# Tuning a nanobody against Death on curing protein

The target is Death on curing protein from Haloarculaceae: MTNDPDLPTPDEIITIHDEIEDVYDLKYTGAAVAAPRLELRNILEEVEEYDGTFLRAAALLRNVLTAHLFEDANKRTSWTVTAFYLESRGAEPAVTDKDEVEKVLKRVRRYDVEELADWLAEGEIDRERLQ

The starting nanobody, numbered sequentially along its chain: QVQLVESGGGLVQAGGSLRLSCAASGSTMSRYLFGWYRQAPGKQRELVAVIFASPLVDYADSVEGRSTISSDNAKNTVYLQLSSLKPEDTAVYYCNAIPILLRGSSGGGDYWGQGTQVTVSS

The two are predicted to dock like this:
């Protein structure tokens, strides 16, 4: 298994979260879990087991979001780290509609990694499950 | 490091529209979160809109429904479309870039443009 240098480190994900919190002038509530760096390390190891840019992006999105590592801004953090990973690989999400992104992130557990990868790559997703 | 130059401000009658532009140079936009802030005389600078990674954006309550933030990565430009302008929107509008640097972070903080004046007459 190779180390993907385009994936963010646990420290970089935490830093991105902290910067997002600063945008809102919110006081940091900190981590929602006892060991966020350890959780992120485990998440990134699982992400690297996927083969391909969009599968890794989808795993990153899903796993960071569902781990609920922070008291606030989990959706913004997970999307931002995923979009930056895609950009570092010369790609971008196919989805351009803010409301759809918000709905999918809110309901992310309803989709597996492969379904989210198709959504990121092609904009294809079962929209009946957004209700 | 990035340099930001705002344009598109001016005098407009209430109910009118303006499109503000923020041209970024010196680095790729992918390393930054971009936002628009405004400051009226005697008031604190306040957030107007922020774009995290397209298409996720947020707006201040005071401009929600009347503003759209967007970006064009090919032109390294962030836009703020303002519509249904009110005299209360009169302010200097600033573009802001927050580094989300994964490596070699300078810790130099945010980058700001010089501002562009928007004046809304009744």
């Amino acid at each position: 298994m190779t180390n993907d240098p385009d994936l963010p480190t646990p420290d970089e994900i935490i830093t991105i979260h902290d910067e997002i919190e600063d945008v809102y002038d919110l006081k940091y509530t900190g981590a929602a879990v006892a060991a966020p760096r350890l959780e992120l390390r485990n998440i990134l190891e699982e992400v690297e087991e996927y083969d391909g840019t969009f599968l890794r992006a989808a795993a990153l999105l899903r796993n960071v979001l569902t781990a609920h590592l922070f008291e606030d801004a989990n959706k913004r953090t997970s999307w931002t780290v995923t979009a930056f990973y895609l950009e570092s690989r010369g790609a971008e999400p196919a989805v351009t509609d803010k409301d759809e992104v918000e709905k999918v992130l809110k309901r992310v557990r309803r989709y597996d990694v492969e379904e989210l990868a198709d959504w990121l790559a092609e904009g294809e997703i079962d929209r009946e499950r957004l209700q | 490091q990035v340099q930001l130059v705002e344009s598109g401000g001016g005098l407009v009658q209430a109910g009118g529209s303006l499109r503000l532009s923020c041209a970024a140079s010196g680095s790729t936009m992918s390393r930054y979160l971009f936002g628009w802030y405004r400051q009226a005389p005697g008031k604190q600078r306040e957030l107007v809109a922020v774009i995290f990674a397209s298409p996720l954006v947020d707006y201040a309550d005071s401009v929600e429904g009347r503003s759209t933030i967007s970006s064009d990565n090919a032109k390294n430009t962030v836009y703020l479309q303002l519509s249904s302008l009110k005299p209360e929107d009169t302010a200097v509008y600033y573009c802001n870039a927050i580094p989300i640097l994964l490596r070699g972070s300078s810790g130099g903080g945010d980058y700001w443009g010089q501002g562009t004046q928007v004046t809304v007459s009744s």

All structures, and all verdicts on whether a swap strengthens, weakens or maintains binding, are computed rather than measured.

## CDR1 and CDR2

What happens with Y32L/F52E/S54V/D58V, one swap in the binder's CDR1 loop and three in CDR2? Predicted binding is greatly reduced, and no reliable pose emerges. Beforehand, binder F52 rests against target I20, Y24 and R76, while D58 hydrogen-bonds to Y24 and forms a salt bridge with R76. Binder S54 has a backbone hydrogen bond to target W79, and Y32 grazes target F84. With so much disturbed, no single swap can take the blame.

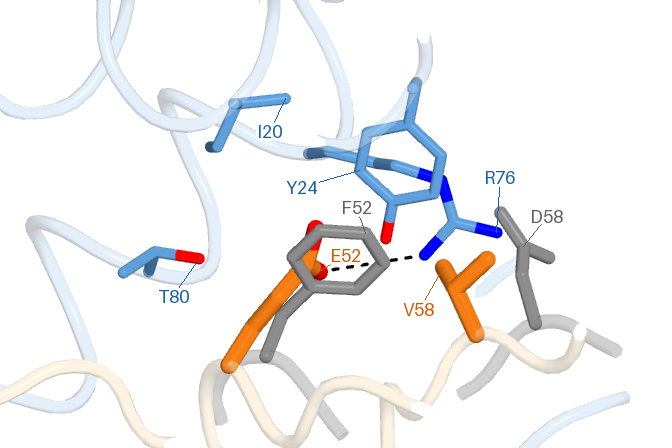
F52E and D58V near target I20, Y24, R76 and T80, with old side chains gray, new ones orange and target residues blue. Throughout, dashed lines are the polar contacts of just the one model drawn; the text goes by what most predictions agree on, which may be fewer bonds.

How about the conservative pair L33I/V57I, in the same loops? Predicted binding is unchanged, so the starting design remains the running best. Either side chain at 33 only brushes the target. Position 57 trades packing against target K98 for a backbone hydrogen bond to it, and binder F52 picks up target V23, with no net benefit.

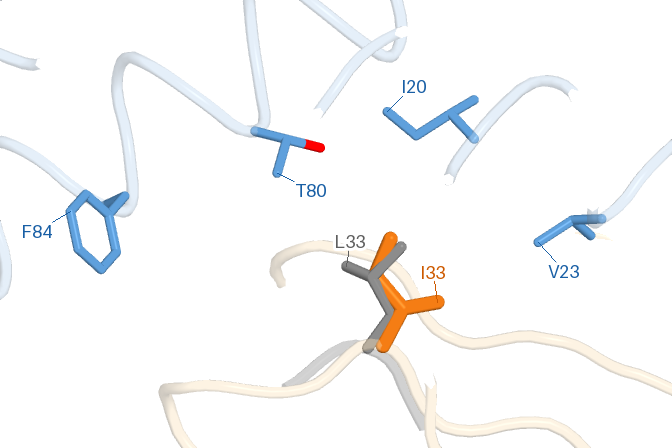
L33I beside target I20, V23, T80 and F84.

## Along CDR3 and CDR1

Does L102S in CDR3 matter? It is predicted to be harmless, though without a gain it is not kept. The leucine lies against target E12, whereas serine finds no lasting partner, suggesting that this contact is dispensable.

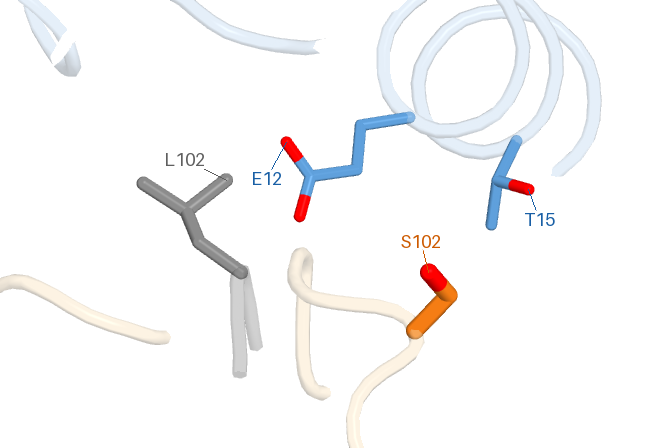
L102S near target E12 and T15, with the old binder overlaid on the new pose.

What does R31K do in CDR1? Predicted affinity holds steady, and the swap is set aside. Both side chains are positive, and neither engages the target consistently.

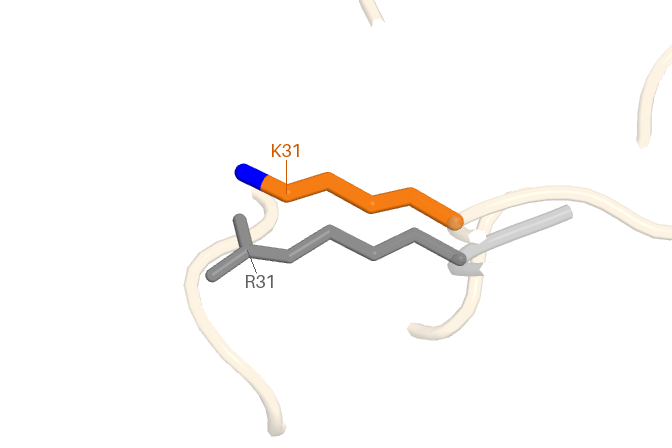
R31K, with no target residue near enough to draw.

And G109R, which puts a long, charged side chain in CDR3? Predicted binding is unchanged, as is the running best. Like the glycine, this arginine makes no stable contact with the target.

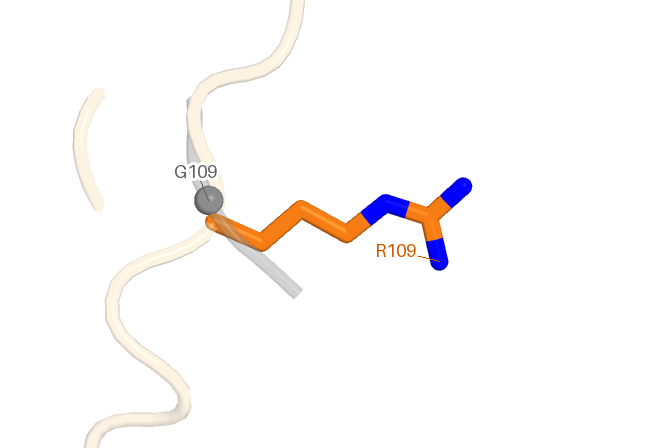
G109R, with no target residue within drawing range.

What comes of S30L in CDR1? It is predicted to be neutral, and serine stays. A hydrogen bond to target E87 gives way to packing against the same residue, apparently an even trade.

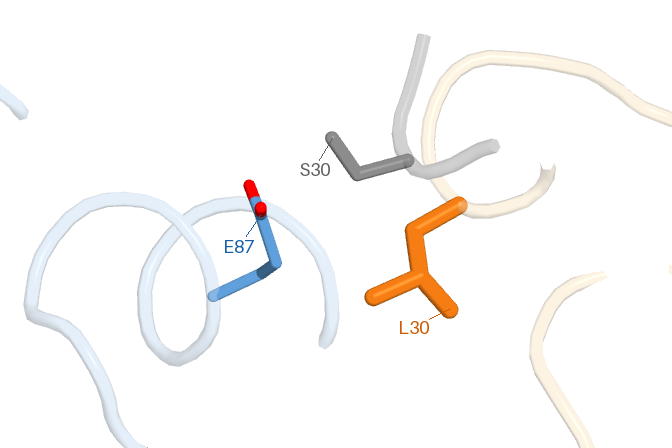
S30L next to target E87.

## Around target Y24 and E87

How does the CDR2 swap F52D fare? Predicted affinity decreases sharply, and the complex can no longer be modelled with confidence. The phenylalanine covers target I20, Y24 and R76. Aspartate might seem a partner for that arginine, but a short, charged group is probably a poor cover for the nonpolar surfaces of I20 and Y24. The first step, which included F52E, fits this reading.

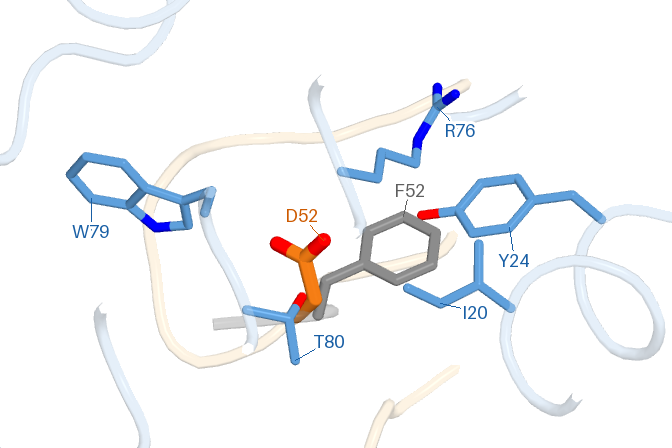
F52D among target I20, Y24, R76, W79 and T80.

What about M29I/R31K/F52L/S54E, spread over CDR1 and CDR2? Predicted binding is improved, and this becomes the running best. Binder L52 keeps the contacts with target I20, Y24 and R76, so an aromatic ring seems unnecessary if the side chain stays hydrophobic. Position 29 still has no steady partner, K31 skims target F84, and position 54 loses its backbone hydrogen bond to target W79, keeping only a light touch.

The neighbors shift too. Binder D58 moves its salt bridge from target R76 to K98, and V57 exchanges packing on K98 for a backbone hydrogen bond. Binder V50 gains target Y24, while L56 leaves target E102. The credit belongs to the four swaps as a group.

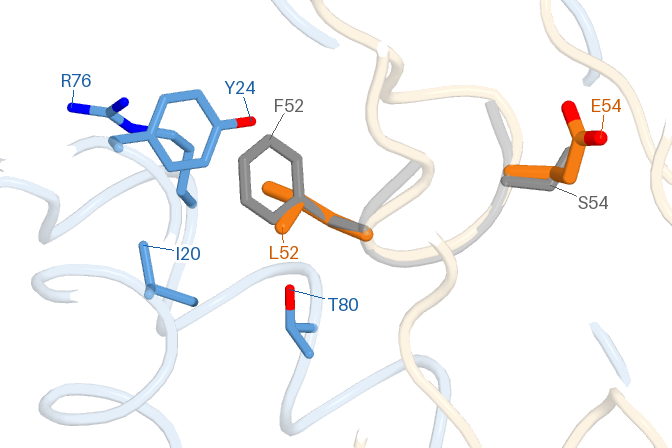
F52L and S54E with target I20, Y24, R76 and T80.

What is the effect of S30D in CDR1? It is predicted to be harmful and is dropped. The serine donates a hydrogen bond to target E87. Aspartate still touches that glutamate but sets one negative charge beside another. Since leucine was tolerated earlier, repulsion is a likelier cause than the missing bond.

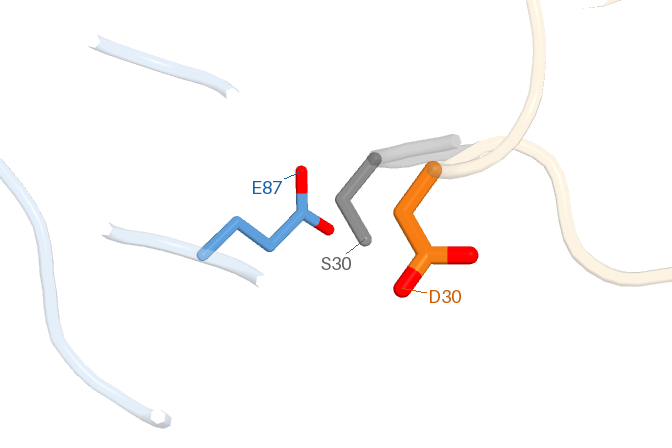
S30D beside target E87.

How does CDR2 respond to D58I? Predicted binding is greatly reduced. Isoleucine nestles against target V23 and Y24 but cannot reproduce the aspartate's hydrogen bond to Y24 or its salt bridge with K98. Binder V50, L52 and V57 also lose contacts with target Y24, I20 and K98, respectively. The aspartate, which stays, appears to hold this stretch in place.

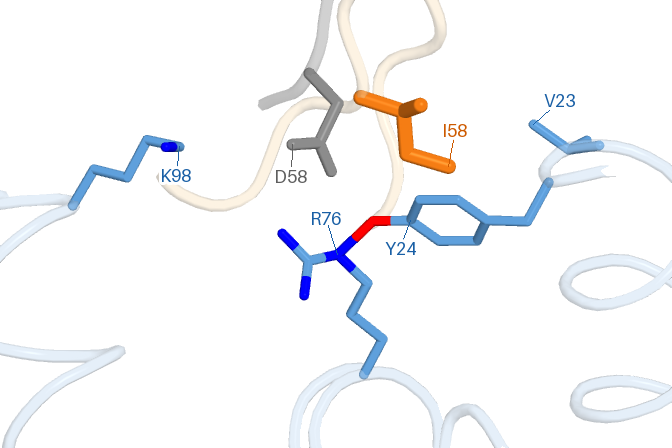
D58I among target V23, Y24, R76 and K98.

## Around target W79 and F84

Does L101N in CDR3 make a difference? Predicted affinity stays about level, so leucine is retained. Its packing against target F84 is replaced by a faint contact with target E12. Binder R103 gains a backbone hydrogen bond to E12 while L52 loses target I20, and these changes may offset each other.

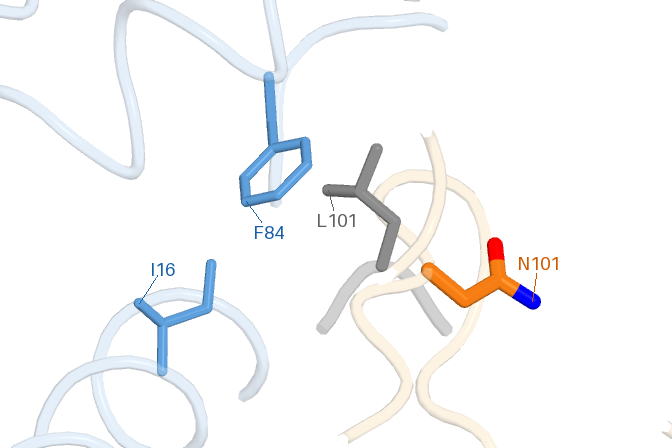
L101N near target I16 and F84.

What follows from S30G/P55A/L56I/D58N in CDR1 and CDR2? The set is predicted to be very harmful, leaving no trustworthy pose to inspect. In the running best, P55 fits against target W79, T96, D97, K98 and V101, and L56 against W79 and V101. The swaps reshape both, remove the hydroxyl that bonds to target E87 and neutralize the charge that pairs with target K98. Any of these could contribute.

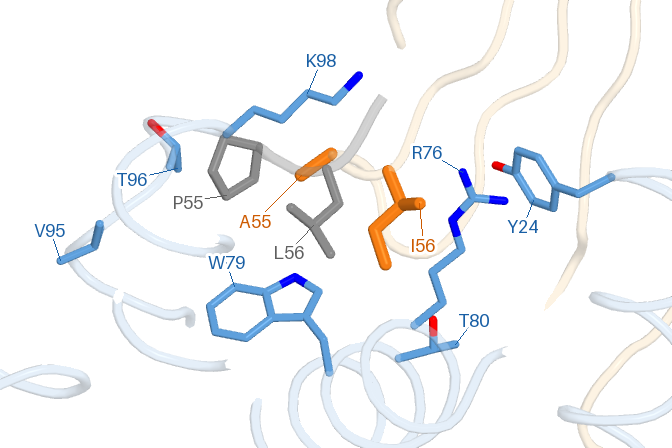
L56I and P55A with target residues including W79, V95, T96 and K98.

What does L33I in CDR1 do on its own? Predicted affinity increases, making a new running best. Both isomers only graze target T80 and F84, so the contacts do not explain the gain. The earlier, neutral attempt included V57I and had different neighbors, either of which may account for the difference.

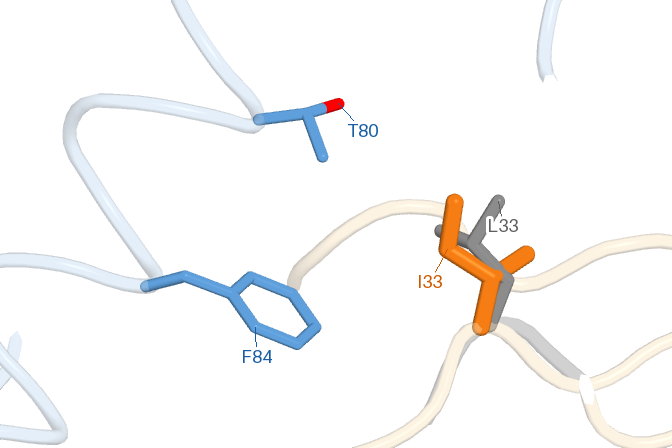
L33I beside target T80 and F84.

How about P55L/L101H, in CDR2 and CDR3? Predicted binding falls steeply, with no dependable pose, and both swaps are discarded. Before the change, P55 sits against target W79, V101 and the T96 to K98 stretch, while binder L101 reaches target P8, E12, I16 and F84. Both steps that replace P55 lose the pose, hinting that its compact, rigid ring matters, but neither isolates it.

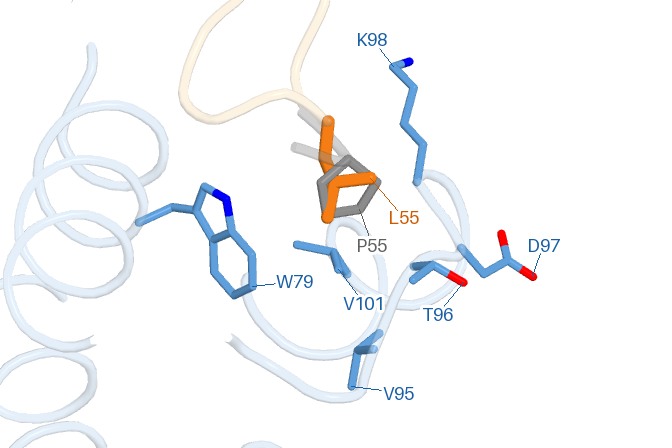
P55L among target W79, V95, T96, D97, K98 and V101.

## CDR3 and the target helix from E12 to E19

What happens when I100P puts a proline in CDR3? Predicted binding is improved, and the swap joins the running best. Proline meets target I16 and F84 just as isoleucine did, and binder I33 now settles against target T80. Because proline restricts the backbone, it may favor the loop's bound shape while preserving a nonpolar contact.

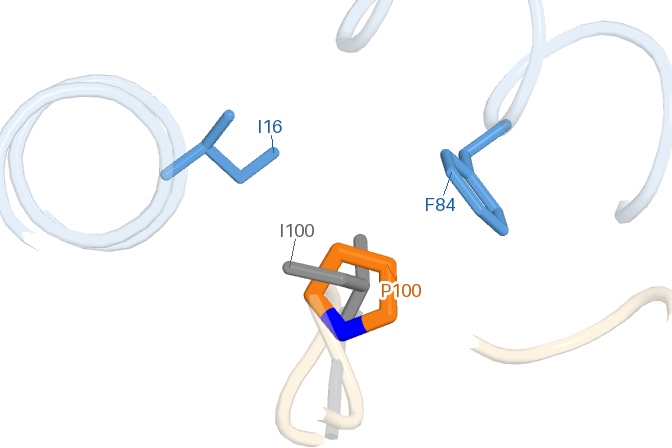
I100P with target I16 and F84.

How does G109R behave in this version of CDR3? Predicted binding is unchanged, and the swap is not adopted. Where glycine had no steady contact, arginine now forms a salt bridge with target E19. The cost of pulling charged groups out of water may cancel the attraction.

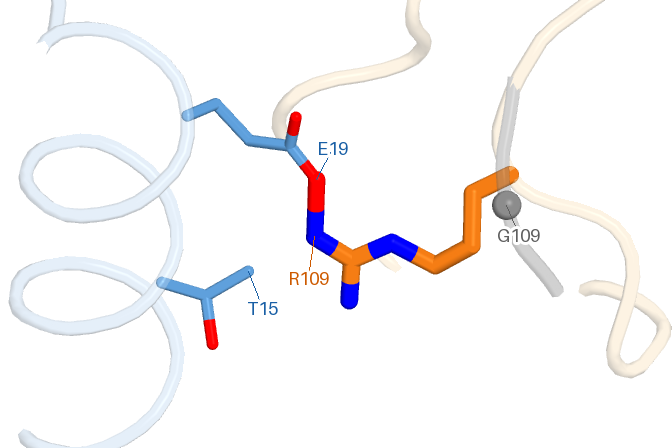
G109R near target T15 and E19.

And the CDR3 combination P99L/G109R? It is predicted to be helpful, and both swaps are kept. Binder R109 pairs with target E19 and also lies along T15 and E19, while L56 shifts from target K98 to V101. Neither proline nor leucine at 99 holds a contact. Since G109R alone was neutral, P99L seems necessary for this gain, perhaps by letting the loop seat the arginine more closely.

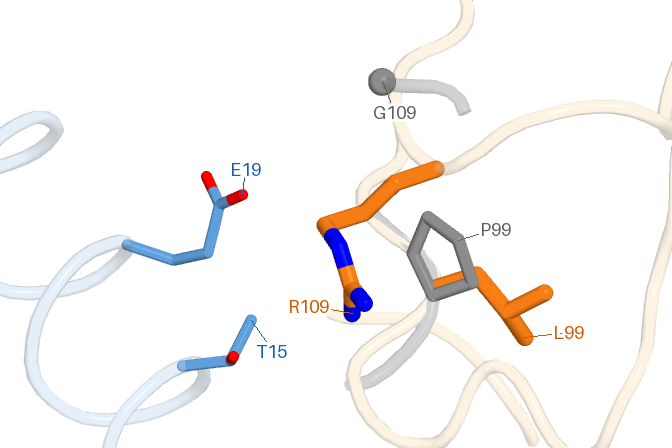
G109R and P99L with target T15 and E19.

## CDR2 beside target W79

What does A53N do in CDR2? Predicted affinity decreases greatly, so alanine stays. The backbone hydrogen bond to target W79 survives, asparagine adds contact with target A83, and binder R103 gains packing against target E12. However, binder I33, L52 and P55 lose their packing on target T80, I20 and W79, respectively. The larger, polar side chain probably wedges the surfaces apart.

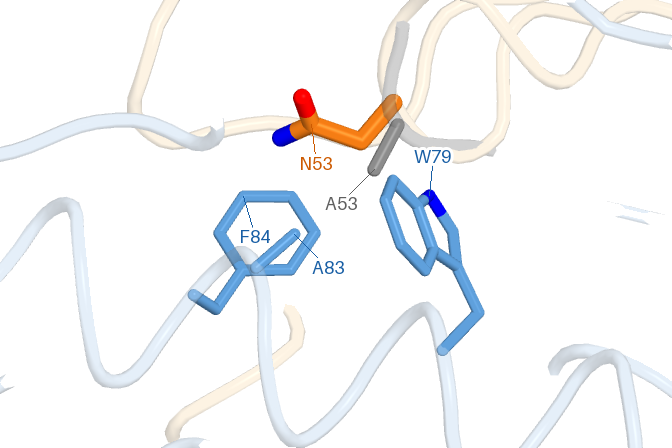
A53N beside target W79, A83 and F84.

## The whole interface

The best design overall carries M29I/R31K/L33I/F52L/S54E/P99L/I100P/G109R. Its predicted binding is greatly improved over the start, and its interface is modelled with confidence.

Its sequence is: QVQLVESGGGLVQAGGSLRLSCAASGSTISKYIFGWYRQAPGKQRELVAVILAEPLVDYADSVEGRSTISSDNAKNTVYLQLSSLKPEDTAVYYCNAILPLLRGSSGGRDYWGQGTQVTVSS

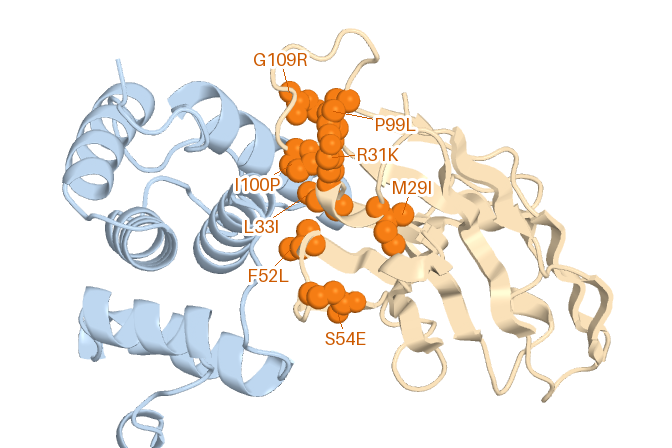
The final complex, with the target pale blue, the binder pale orange and side chains that differ from the start as orange spheres.

The predictions favor a closely fitted CDR2. That means a hydrophobic residue at 52 against target I20, Y24 and R76, a small one at 53 beside target W79, and aspartate at 58 to engage target Y24 and K98. Binder P55 and L56 cover target W79 and V101 and look worth keeping, though they were changed only alongside other residues.

In the other loops, the favored design places nonpolar I33, P100 and L101 around target F84, with L101 tolerating asparagine when tried. Binder R103 and R109 meet the acidic target residues E12 and E19, the latter arginine appearing in an improved design only together with L99. Position 30 accepts uncharged serine or leucine, and 102 can do without its leucine.

The predictions argue against an acid at 30 or 52, a bulkier polar residue at 53, and a hydrophobic replacement for D58.